Interviewer: The target is a bacterial Rrf2 family transcriptional regulator: MSTNSRFTVAIHILTLLAHGGGEQMTSEYIAGSVNTHPVVIRRLLALLRDARLVTSQVGVGGGWQLMRSPKGITLRDIYRAVEGGPLFPLHSNTPNPRCPVGSTIQSALTGHFEEAQLALEKNLERTTVADLVQEVGALAR

The starting design is a 76-residue minibinder: DAFAGLSPEERADALFDREFEPVVNRTFDEEAAGRATPARRAANRRAIERILDRFGELLPKEPRENARNFLGFFFN

The two are predicted to dock like this:
């Protein structure tokens, strides 16, 4: 399981952009909503841009905006953009290759962990950024 | 020169950002490259903690909270 909030903050960024009606926002403005340093926001925005979820305008007065409709962005899209590693990472070291278990355990687990990953991603396909905008609006009332 | 005319707090904030941003960038770069082992994450967490210790009393509340939120954001 991931021990960090990259995914949650990426969802926050996209929901904020969608809530603003697709208007451009600076990383500084977004950082004020998230309550974190702008450099963190810029790094997450770069990941989201590489995944074609946001685009930016360079220069003075530039900012970030959605590249897709909020109804077309699922939580799975965001997860794939910012989570680079597996849900359950294997050993950080190489197990002992002279041990029958040590030499095979990572290969044996890979399929099981991939199935768990796909189940998580299937669940995340059910919710869009548009859904979150509606839910946030309902809760803020 | 970049610090000319800054209050002590503004100077501390500028120096903090110069220390903090490279660690944030390194943390993201290591994650993207698949090099973010538990040991590397612990090292980067300690680097942020050392920066907070060096600048803690000199920083305004907002920059200090932003760095603390990054610790929770990335390492919790």
């Amino acid at each position: 399981m991931s021990t960090n909030s990259r995914f949650t903050v990426a969802i926050h960024i996209l929901t904020l952009l969608a809530h603003g009606g697709g208007e451009q926002m600076t990383s500084e403005y977004i950082a004020g909503s998230v309550n974190t340093h702008p450099v963190v926001i810029r790094r997450l925005l770069a990941l989201l841009r590489d995944a074609r979820l946001v685009t930016s305008q360079v220069g003075v007065g530039g900012g970030w905006q959605l590249m897709r409709s909020p109804k077309g962005i699922t939580l799975r899209d965001i997860y794939r953009a910012v989570e680079g590693g597996p849900l359950f990472p294997l050993h950080s070291n190489t197990p002992n290759p002279r041990c029958p278990v040590g030499s095979t355990i990572q290969s044996a687990l890979t399929g099981h962990f991939e199935e768990a990953q796909l189940a998580l991603e299937k669940n995340l396909e059910r919710t869009t950024v548009a859904d979150l905008v509606q839910e946030v609006g309902a809760l803020a009332r | 020169d970049a610090f000319a005319g800054l209050s002590p707090e503004e100077r501390a904030d500028a120096l903090f950002d110069r220390e903090f941003e490279p660690v944030v960038n390194r943390t993201f770069d290591e994650e993207a490259a698949g090099r973010a082992t538990p040991a590397r994450r612990a090292a980067n967490r300690r680097a942020i903690e050392r920066i907070l210790d060096r600048f803690g009393e000199l920083l305004p509340k907002e920059p200090r909270e932003n760095a603390r939120n990054f610790l929770g954001f990335f390492f919790n």

Where do they meet?

Designer: The binder's first and third helices lie against the target's stretch from Thr3 to Val9, its Asn35–His37 loop, and the helix carrying Val39, Val40, Arg43, Leu44 and Leu47. All structures and outcomes here are unverified computational predictions. Replacements are always in the binder, and each variant is compared with the parent sequence, the best design so far.

Interviewer: Take Arg41 to His, Glu65 to Gln and Phe73 to Val. Arg41 has no steady partner, Glu65 grazes target Asn35, and Phe73 rests against target Ser5, Arg6, Val9, Val40 and Leu44. Keep the variant or drop it?

Designer: Either way; predicted binding hardly shifts, so the parent stays. His41 and Gln65 behave like their predecessors. Val73 retains Arg6 and Val40, and its backbone hydrogen bond moves from Ser5 to Arg6. A ring seems dispensable here.

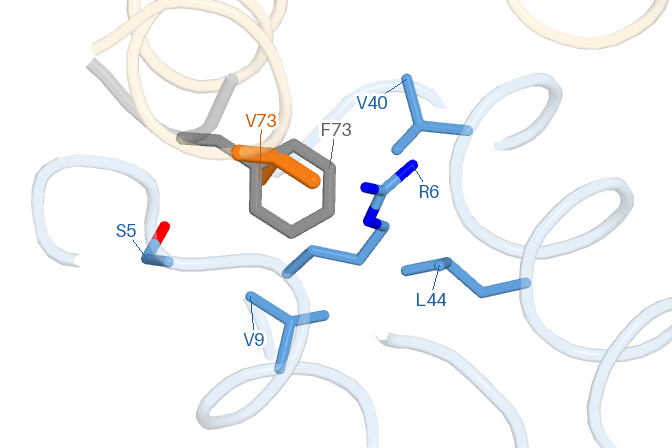
Binder Phe73 to Val near target Ser5, Arg6, Val9, Val40 and Leu44, with the old side chain gray, the new one orange and target residues blue. Dashes in these pictures mark polar contacts in a single prediction; the description keeps to bonds found in a majority of the models.

Interviewer: I'm tempted to drop Asn25 to Glu, Glu31 to Gln and Pro38 to Leu. Asn25 hydrogen-bonds to target Arg43, Glu31 brushes target Arg6, and Pro38 has no lasting contact. Would I miss a better binder?

Designer: No, drop it; predicted binding declines sharply. The model cannot place this variant reliably, so there are no new contacts to explain why.

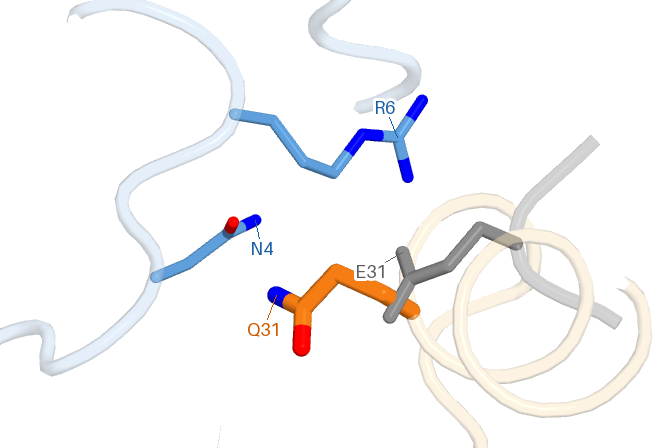
Binder Glu31 to Gln beside target Asn4 and Arg6.

Interviewer: Would Phe20 to Ile with Asn66 to Asp hurt? Phe20 lies against target His37 and Val39, and Asn66 against target Thr36 and His37.

Designer: Yes, it's predicted to hurt badly, leaving no dependable arrangement. Isoleucine lacks the flat face a ring offers histidine, and aspartate brings charge close to the loop's backbone. Either could matter.

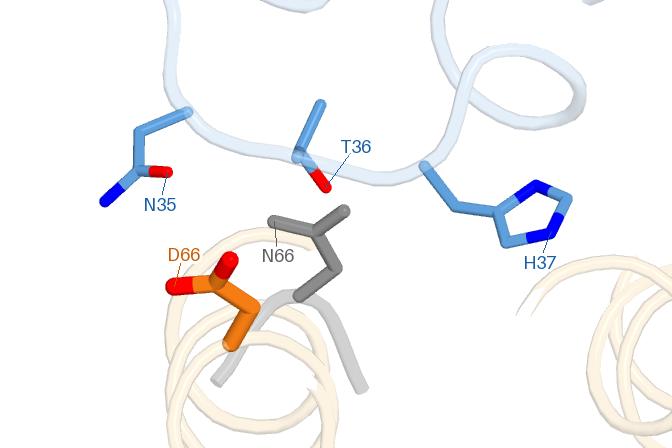
Binder Asn66 to Asp, overlaid on the parent's pose, near target Asn35, Thr36 and His37.

Interviewer: What about Phe20 to Ile and Asn66 to Asp plus Glu21 to Arg? Glu21 also leans on target His37 and Val39. Worth it?

Designer: Probably not; binding is predicted to fall steeply, with the placement again uncertain. Arginine might repel target Arg42, but the other replacements already fare poorly without it.

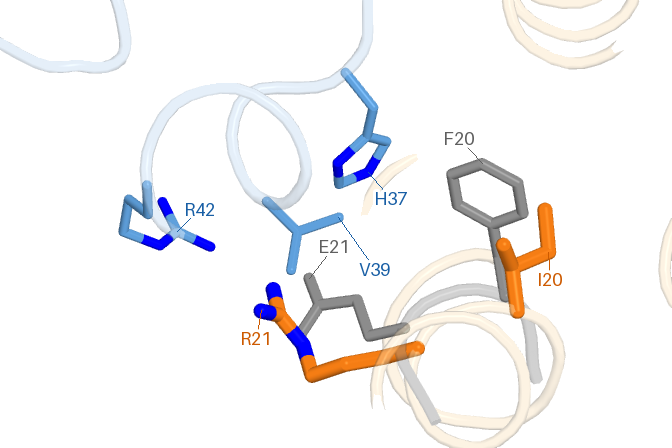
Binder Glu21 to Arg and Phe20 to Ile, overlaid on the parent's pose, near target His37, Val39 and Arg42.

Interviewer: Asp29 forms a salt bridge with target Arg43, while Glu31 just reaches target Arg6. Does Asp29 to Asn with Glu31 to Leu improve or worsen binding?

Designer: It worsens it greatly in the prediction, and no clear binding mode emerges. Both replacements remove negative charge facing arginines, which plausibly weakens the attraction.

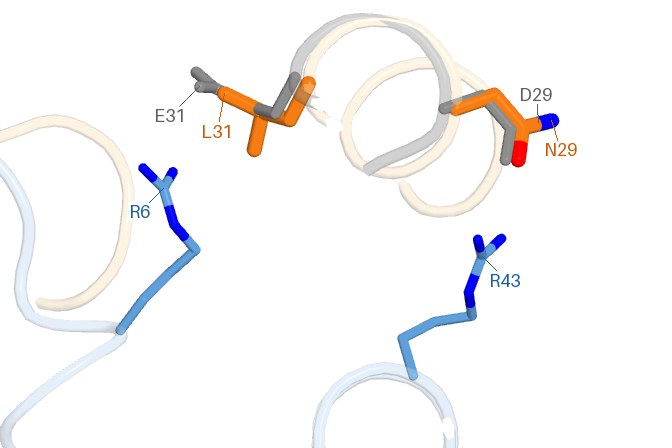
Binder Glu31 to Leu and Asp29 to Asn, overlaid on the parent's pose, near target Arg6 and Arg43.

Interviewer: Now pair Asp29 to Asn, at that same bridge, with Phe75 to Trp. Phe75 skims target Asn4. Keep or drop?

Designer: Drop it; predicted binding suffers, and the docking is unsettled. Asparagine has aspartate's shape without its charge, so the bridge is again a suspect, though the bulkier tryptophan may contribute.

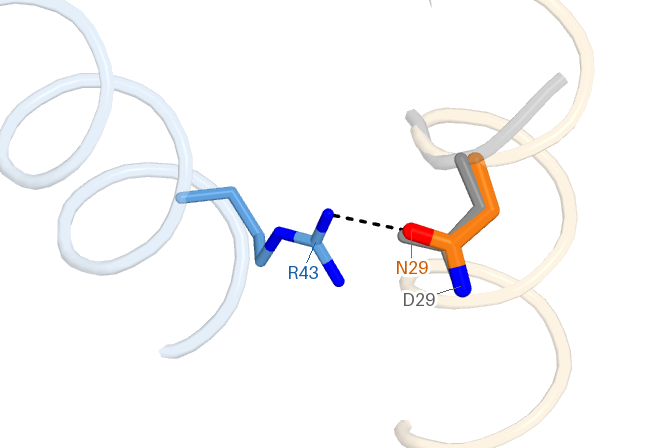
Binder Asp29 to Asn beside target Arg43.

Interviewer: Val24 nestles against target Val39 and Val40, and Asp29 pairs with target Arg43. If I skip Val24 to Ile with Asp29 to Pro, do I miss a better binder?

Designer: No; expected binding drops a long way, without a trustworthy complex. Proline cannot form the bridge and tends to disrupt helices, so this says little about isoleucine alone.

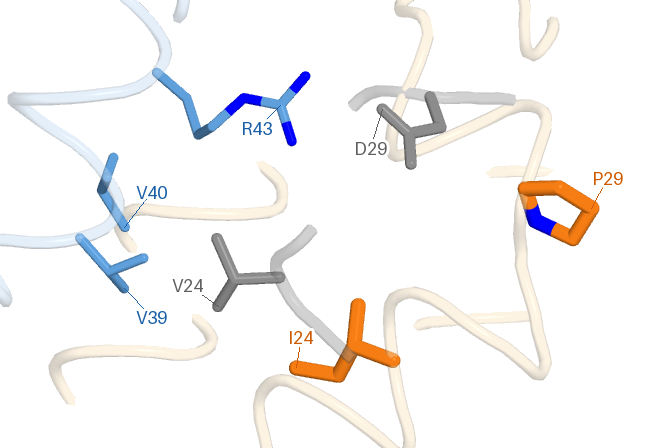
Binder Val24 to Ile and Asp29 to Pro, overlaid on the parent's pose, near target Val39, Val40 and Arg43.

Interviewer: Would Glu21 to Asp with Val24 to Lys hurt? Both original residues touch target Val39, with Glu21 also meeting His37 and Val24 meeting Val40.

Designer: Yes, severely, according to the model, which finds no convincing fit. Burying lysine's charge against valines is probably costly, and aspartate has less reach than glutamate.

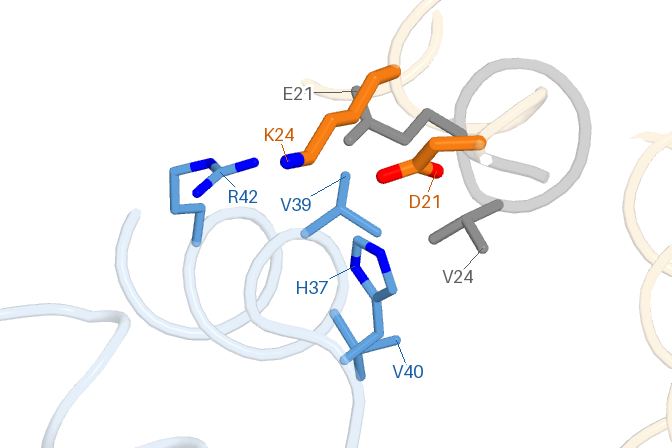
Binder Glu21 to Asp and Val24 to Lys, overlaid on the parent's pose, near target His37, Val39, Val40 and Arg42.

Interviewer: I'm thinking about Phe20 to Asp with Phe74 to Asn. Phe20 covers target His37 and Val39, and Phe74 lies along target Arg6. Worth it?

Designer: Probably not; a large loss of binding is predicted, and the binder's position is unresolved. Small polar side chains likely leave much of that surface uncovered, though I can't divide the effect between them.

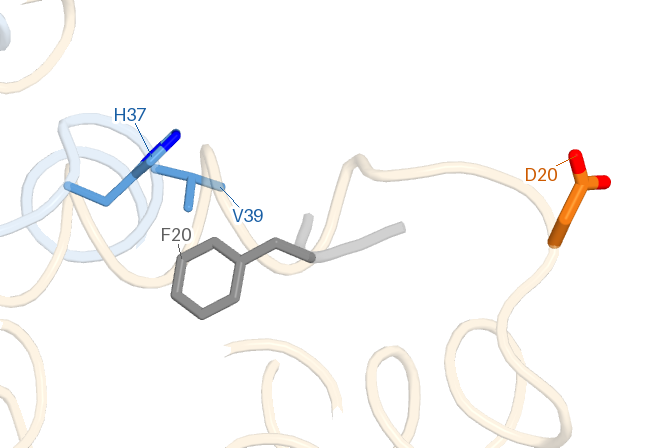
Binder Phe20 to Asp, overlaid on the parent's pose, near target His37 and Val39.

Interviewer: Is binding better or worse with Glu31 to Gln, Gly72 to Ala and Phe74 to His? Glu31 grazes target Arg6, Phe74 rests on it, and Gly72 brushes target Ser5.

Designer: Worse, by prediction, with no reliable geometry. Losing an acid and a hydrophobic ring may make the surroundings less hospitable to Arg6, but alanine's added bulk could also matter.

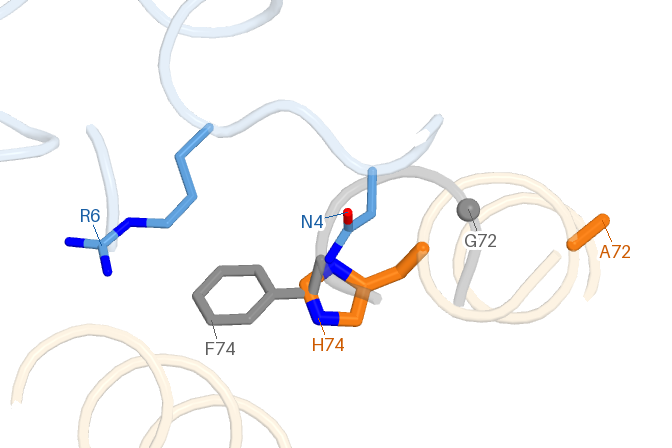
Binder Phe74 to His and Gly72 to Ala near target Asn4 and Arg6.

Interviewer: Phe28 sits among target Val40, Arg43, Leu44 and Leu47, with Glu31 at the edge by target Arg6. Would you keep Phe28 to Ala with Glu31 to Ile?

Designer: Drop it; modelled binding suffers heavily, and the complex is poorly defined. Alanine probably leaves a hollow over that hydrophobic patch, although Ile31 may share the responsibility.

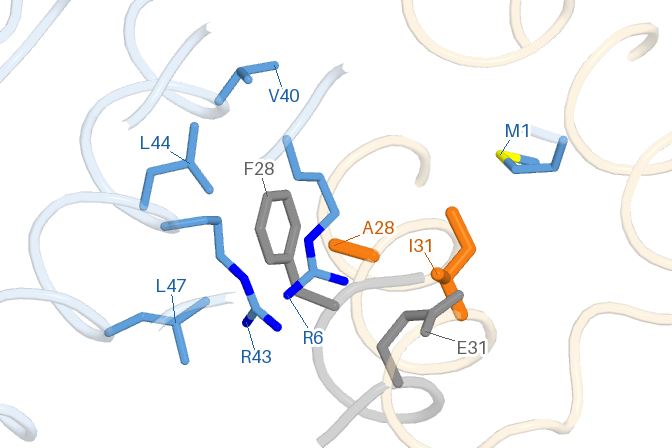
Binder Phe28 to Ala and Glu31 to Ile near target Arg6, Val40, Arg43, Leu44 and Leu47.

Interviewer: I'm tempted to omit Glu21 to Gln, Glu31 to Thr and Arg41 to Lys. Glu21 meets target His37 and Val39, Glu31 skims target Arg6, and Arg41 lacks a regular partner. Would I miss an improvement?

Designer: No; predicted binding is far weaker, and no placement is credible. Removing both acids from a face that meets arginines is a possible cause.

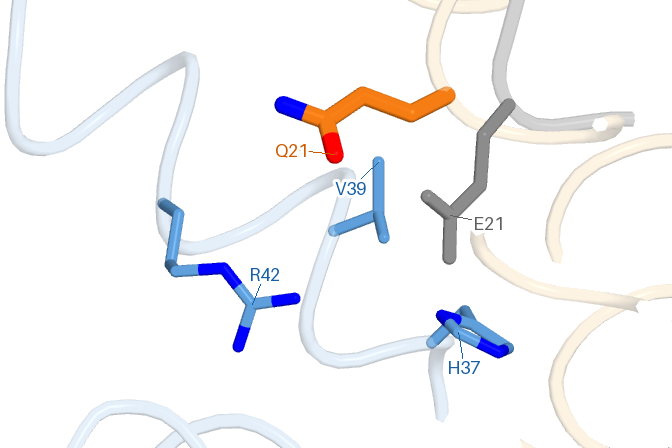
Binder Glu21 to Gln near target His37, Val39 and Arg42.

Interviewer: Would Glu31 to Ala with Asn69 to Arg hurt? Besides Glu31's light touch on target Arg6, Asn69 hydrogen-bonds to the backbone of target Asn35.

Designer: Yes, it's predicted to hurt a great deal, leaving the docking in doubt. Arginine may be too long to reproduce that close bond, and both replacements make the binder more positive.

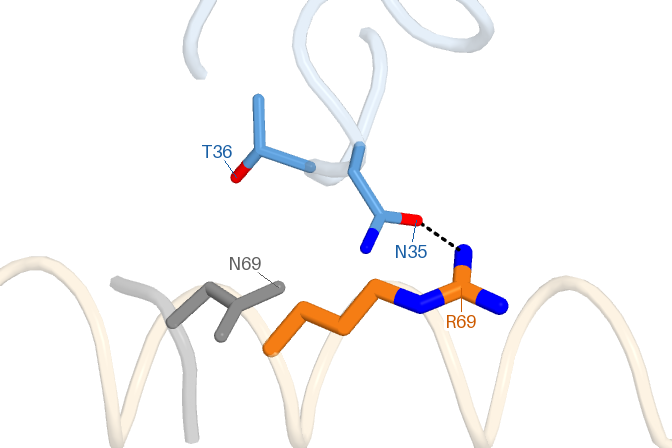
Binder Asn69 to Arg near target Asn35 and Thr36.

Interviewer: How about Glu62 to Lys with Phe73 to Met? Glu62 has no steady contact, while Phe73 spans target Ser5, Arg6, Val9, Val40 and Leu44. Worth it?

Designer: Probably, yes. A large gain in binding is predicted, and this becomes the parent sequence. Lys62 hydrogen-bonds to target Asn35. Met73 keeps the backbone bond to target Ser5 and lies against Ser5 and Thr36, while binder Phe74 gains target Asn4 and Val40. Flexible methionine may let the helix settle better, but the credit could equally belong to lysine.

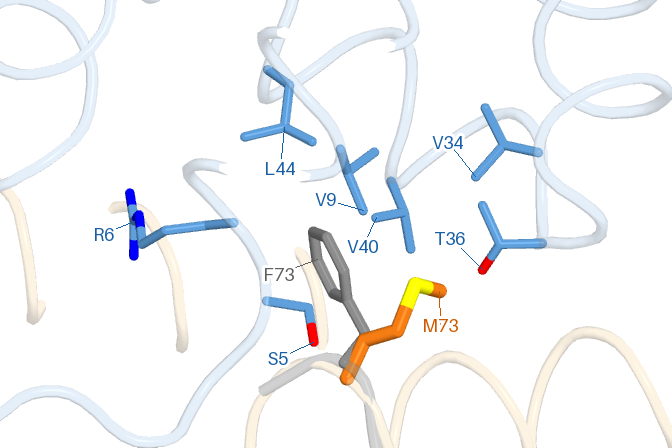
Binder Phe73 to Met among target Ser5, Arg6, Val9, Thr36, Val40 and Leu44.

Interviewer: In this parent, Phe20, Glu21 and Val24 cover target His37, Val39 and Val40, and Glu21 also bridges to target Arg42. Do Phe20 to Leu, Glu21 to Asp and Val24 to Ala improve or worsen binding?

Designer: They worsen predicted binding substantially, with no well-defined complex. Every side chain shrinks, so together they probably lose their snug fit.

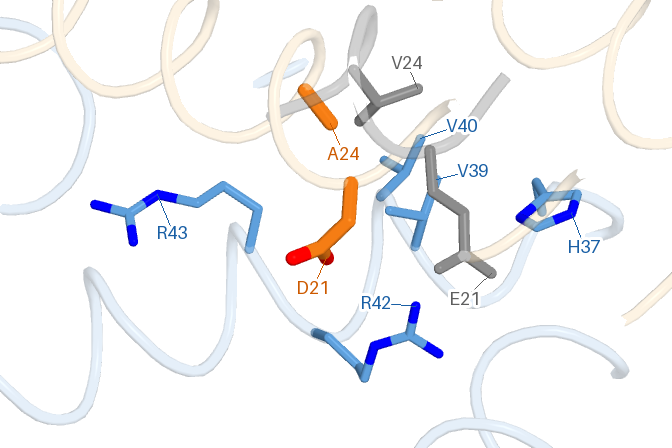
Binder Glu21 to Asp and Val24 to Ala near target His37, Val39, Val40 and Arg42.

Interviewer: Consider Phe20 to Ser, Asp29 to Glu and Met73 to Gln. Their present target partners are His37 and Val39, Arg43, and Ser5 and Thr36, respectively. Keep or drop?

Designer: Drop it; expected binding is much poorer, and the orientation is unclear. Glutamate preserves the charge, so I suspect the lost hydrophobic side chains, although its extra length might misalign the bridge.

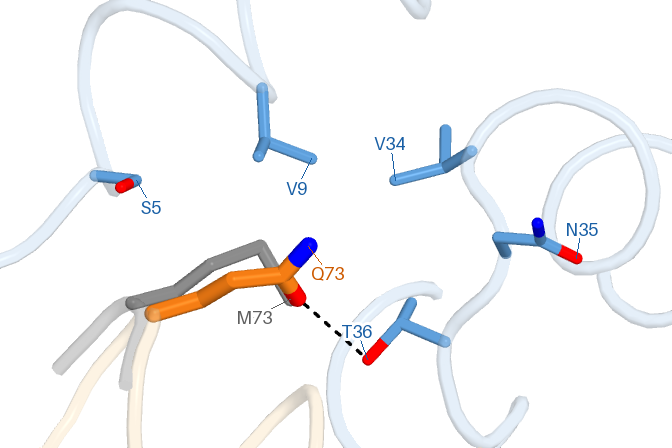
Binder Met73 to Gln near target Ser5, Val9, Asn35 and Thr36.

Interviewer: Asp17 hydrogen-bonds to target His37, Pro63 has no stable contact, and Phe74 touches target Asn4, Arg6, Val40 and Leu44. Would dropping Asp17 to Thr, Pro63 to Ser and Phe74 to Glu mean missing a better binder?

Designer: Yes, keep it; it's predicted to bind better and becomes the parent sequence. Glu74 stays against target Asn4 and forms a salt bridge with Arg6, while Thr17 and Ser63 only graze target His37. Binder Phe28 gains target Arg6, Met73 gains Val9, and Asn66 bonds to Thr36's backbone. Binder Glu21 and Asn25 lose their bonds to target Arg42 and Arg43. The new charge pair may explain why glutamate fares better than the earlier asparagine and histidine, but none was tested alone.

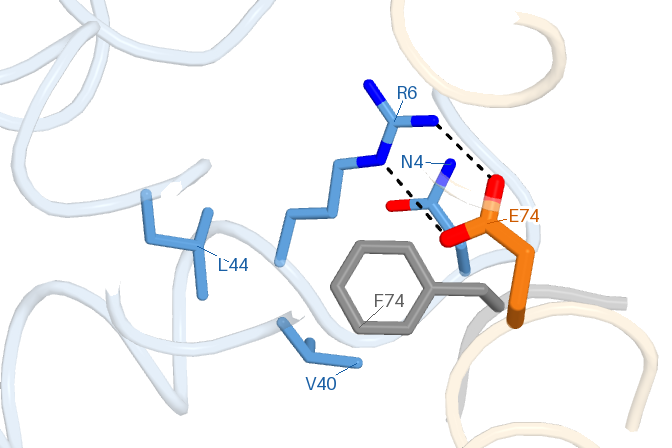
Binder Phe74 to Glu near target Asn4, Arg6, Val40 and Leu44.

Interviewer: Glu31 now rests against target Arg6, and Asn66 contacts target Thr36 and His37. Would Glu31 to Ser with Asn66 to Gly hurt?

Designer: No, the prediction shows no real effect, so the parent stays. Ser31 hydrogen-bonds to target Arg6, and Gly66 bonds through its backbone to Thr36 and His37. These may offset losses elsewhere: binder Lys62 releases target Asn35, Phe28 and Met73 leave target Val40, and binder Arg41 comes near the like-charged Arg6.

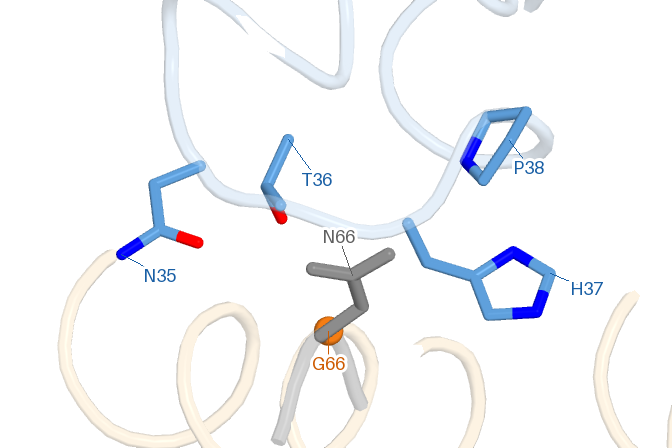
Binder Asn66 to Gly beside target Asn35, Thr36, His37 and Pro38.

Interviewer: Which design comes out best?

Designer: The one carrying Asp17 to Thr, Glu62 to Lys, Pro63 to Ser, Phe73 to Met and Phe74 to Glu. It has a confidently modelled interface and far better predicted binding than the start: DAFAGLSPEERADALFTREFEPVVNRTFDEEAAGRATPARRAANRRAIERILDRFGELLPKKSRENARNFLGMEFN

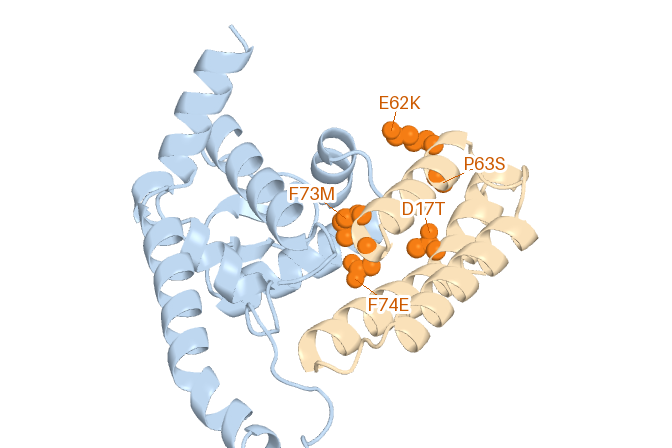
The final complex, with the target pale blue, the binder pale orange and side chains that differ from the start as orange spheres.

Interviewer: So what does this target want from a binder?

Designer: Replacements came in groups, so individual roles are inferred. The predictions favor a hydrophobic center around target Val40, with binder Phe20 reaching target His37, Val24 against Val39, and Phe28 over Leu44 and Leu47. Binder Phe70 and Met73 complete it. Position 73 seems to suit a nonpolar side chain that need not be aromatic.

Around that center, they favor acids facing the target's arginines, binder Asp29 for Arg43 and Glu74 for Arg6, with Glu21 retained against target Val39. The target's Asn35–His37 loop takes hydrogen bonds from binder Lys62, Asn66 and Asn69. Positions 31 and 66 appear more forgiving, accepting serine and glycine together.

The predictions argue against shrinking the central side chains, putting charge against the target's valines, neutralizing binder Asp29, or placing proline at 29 or arginine at 69.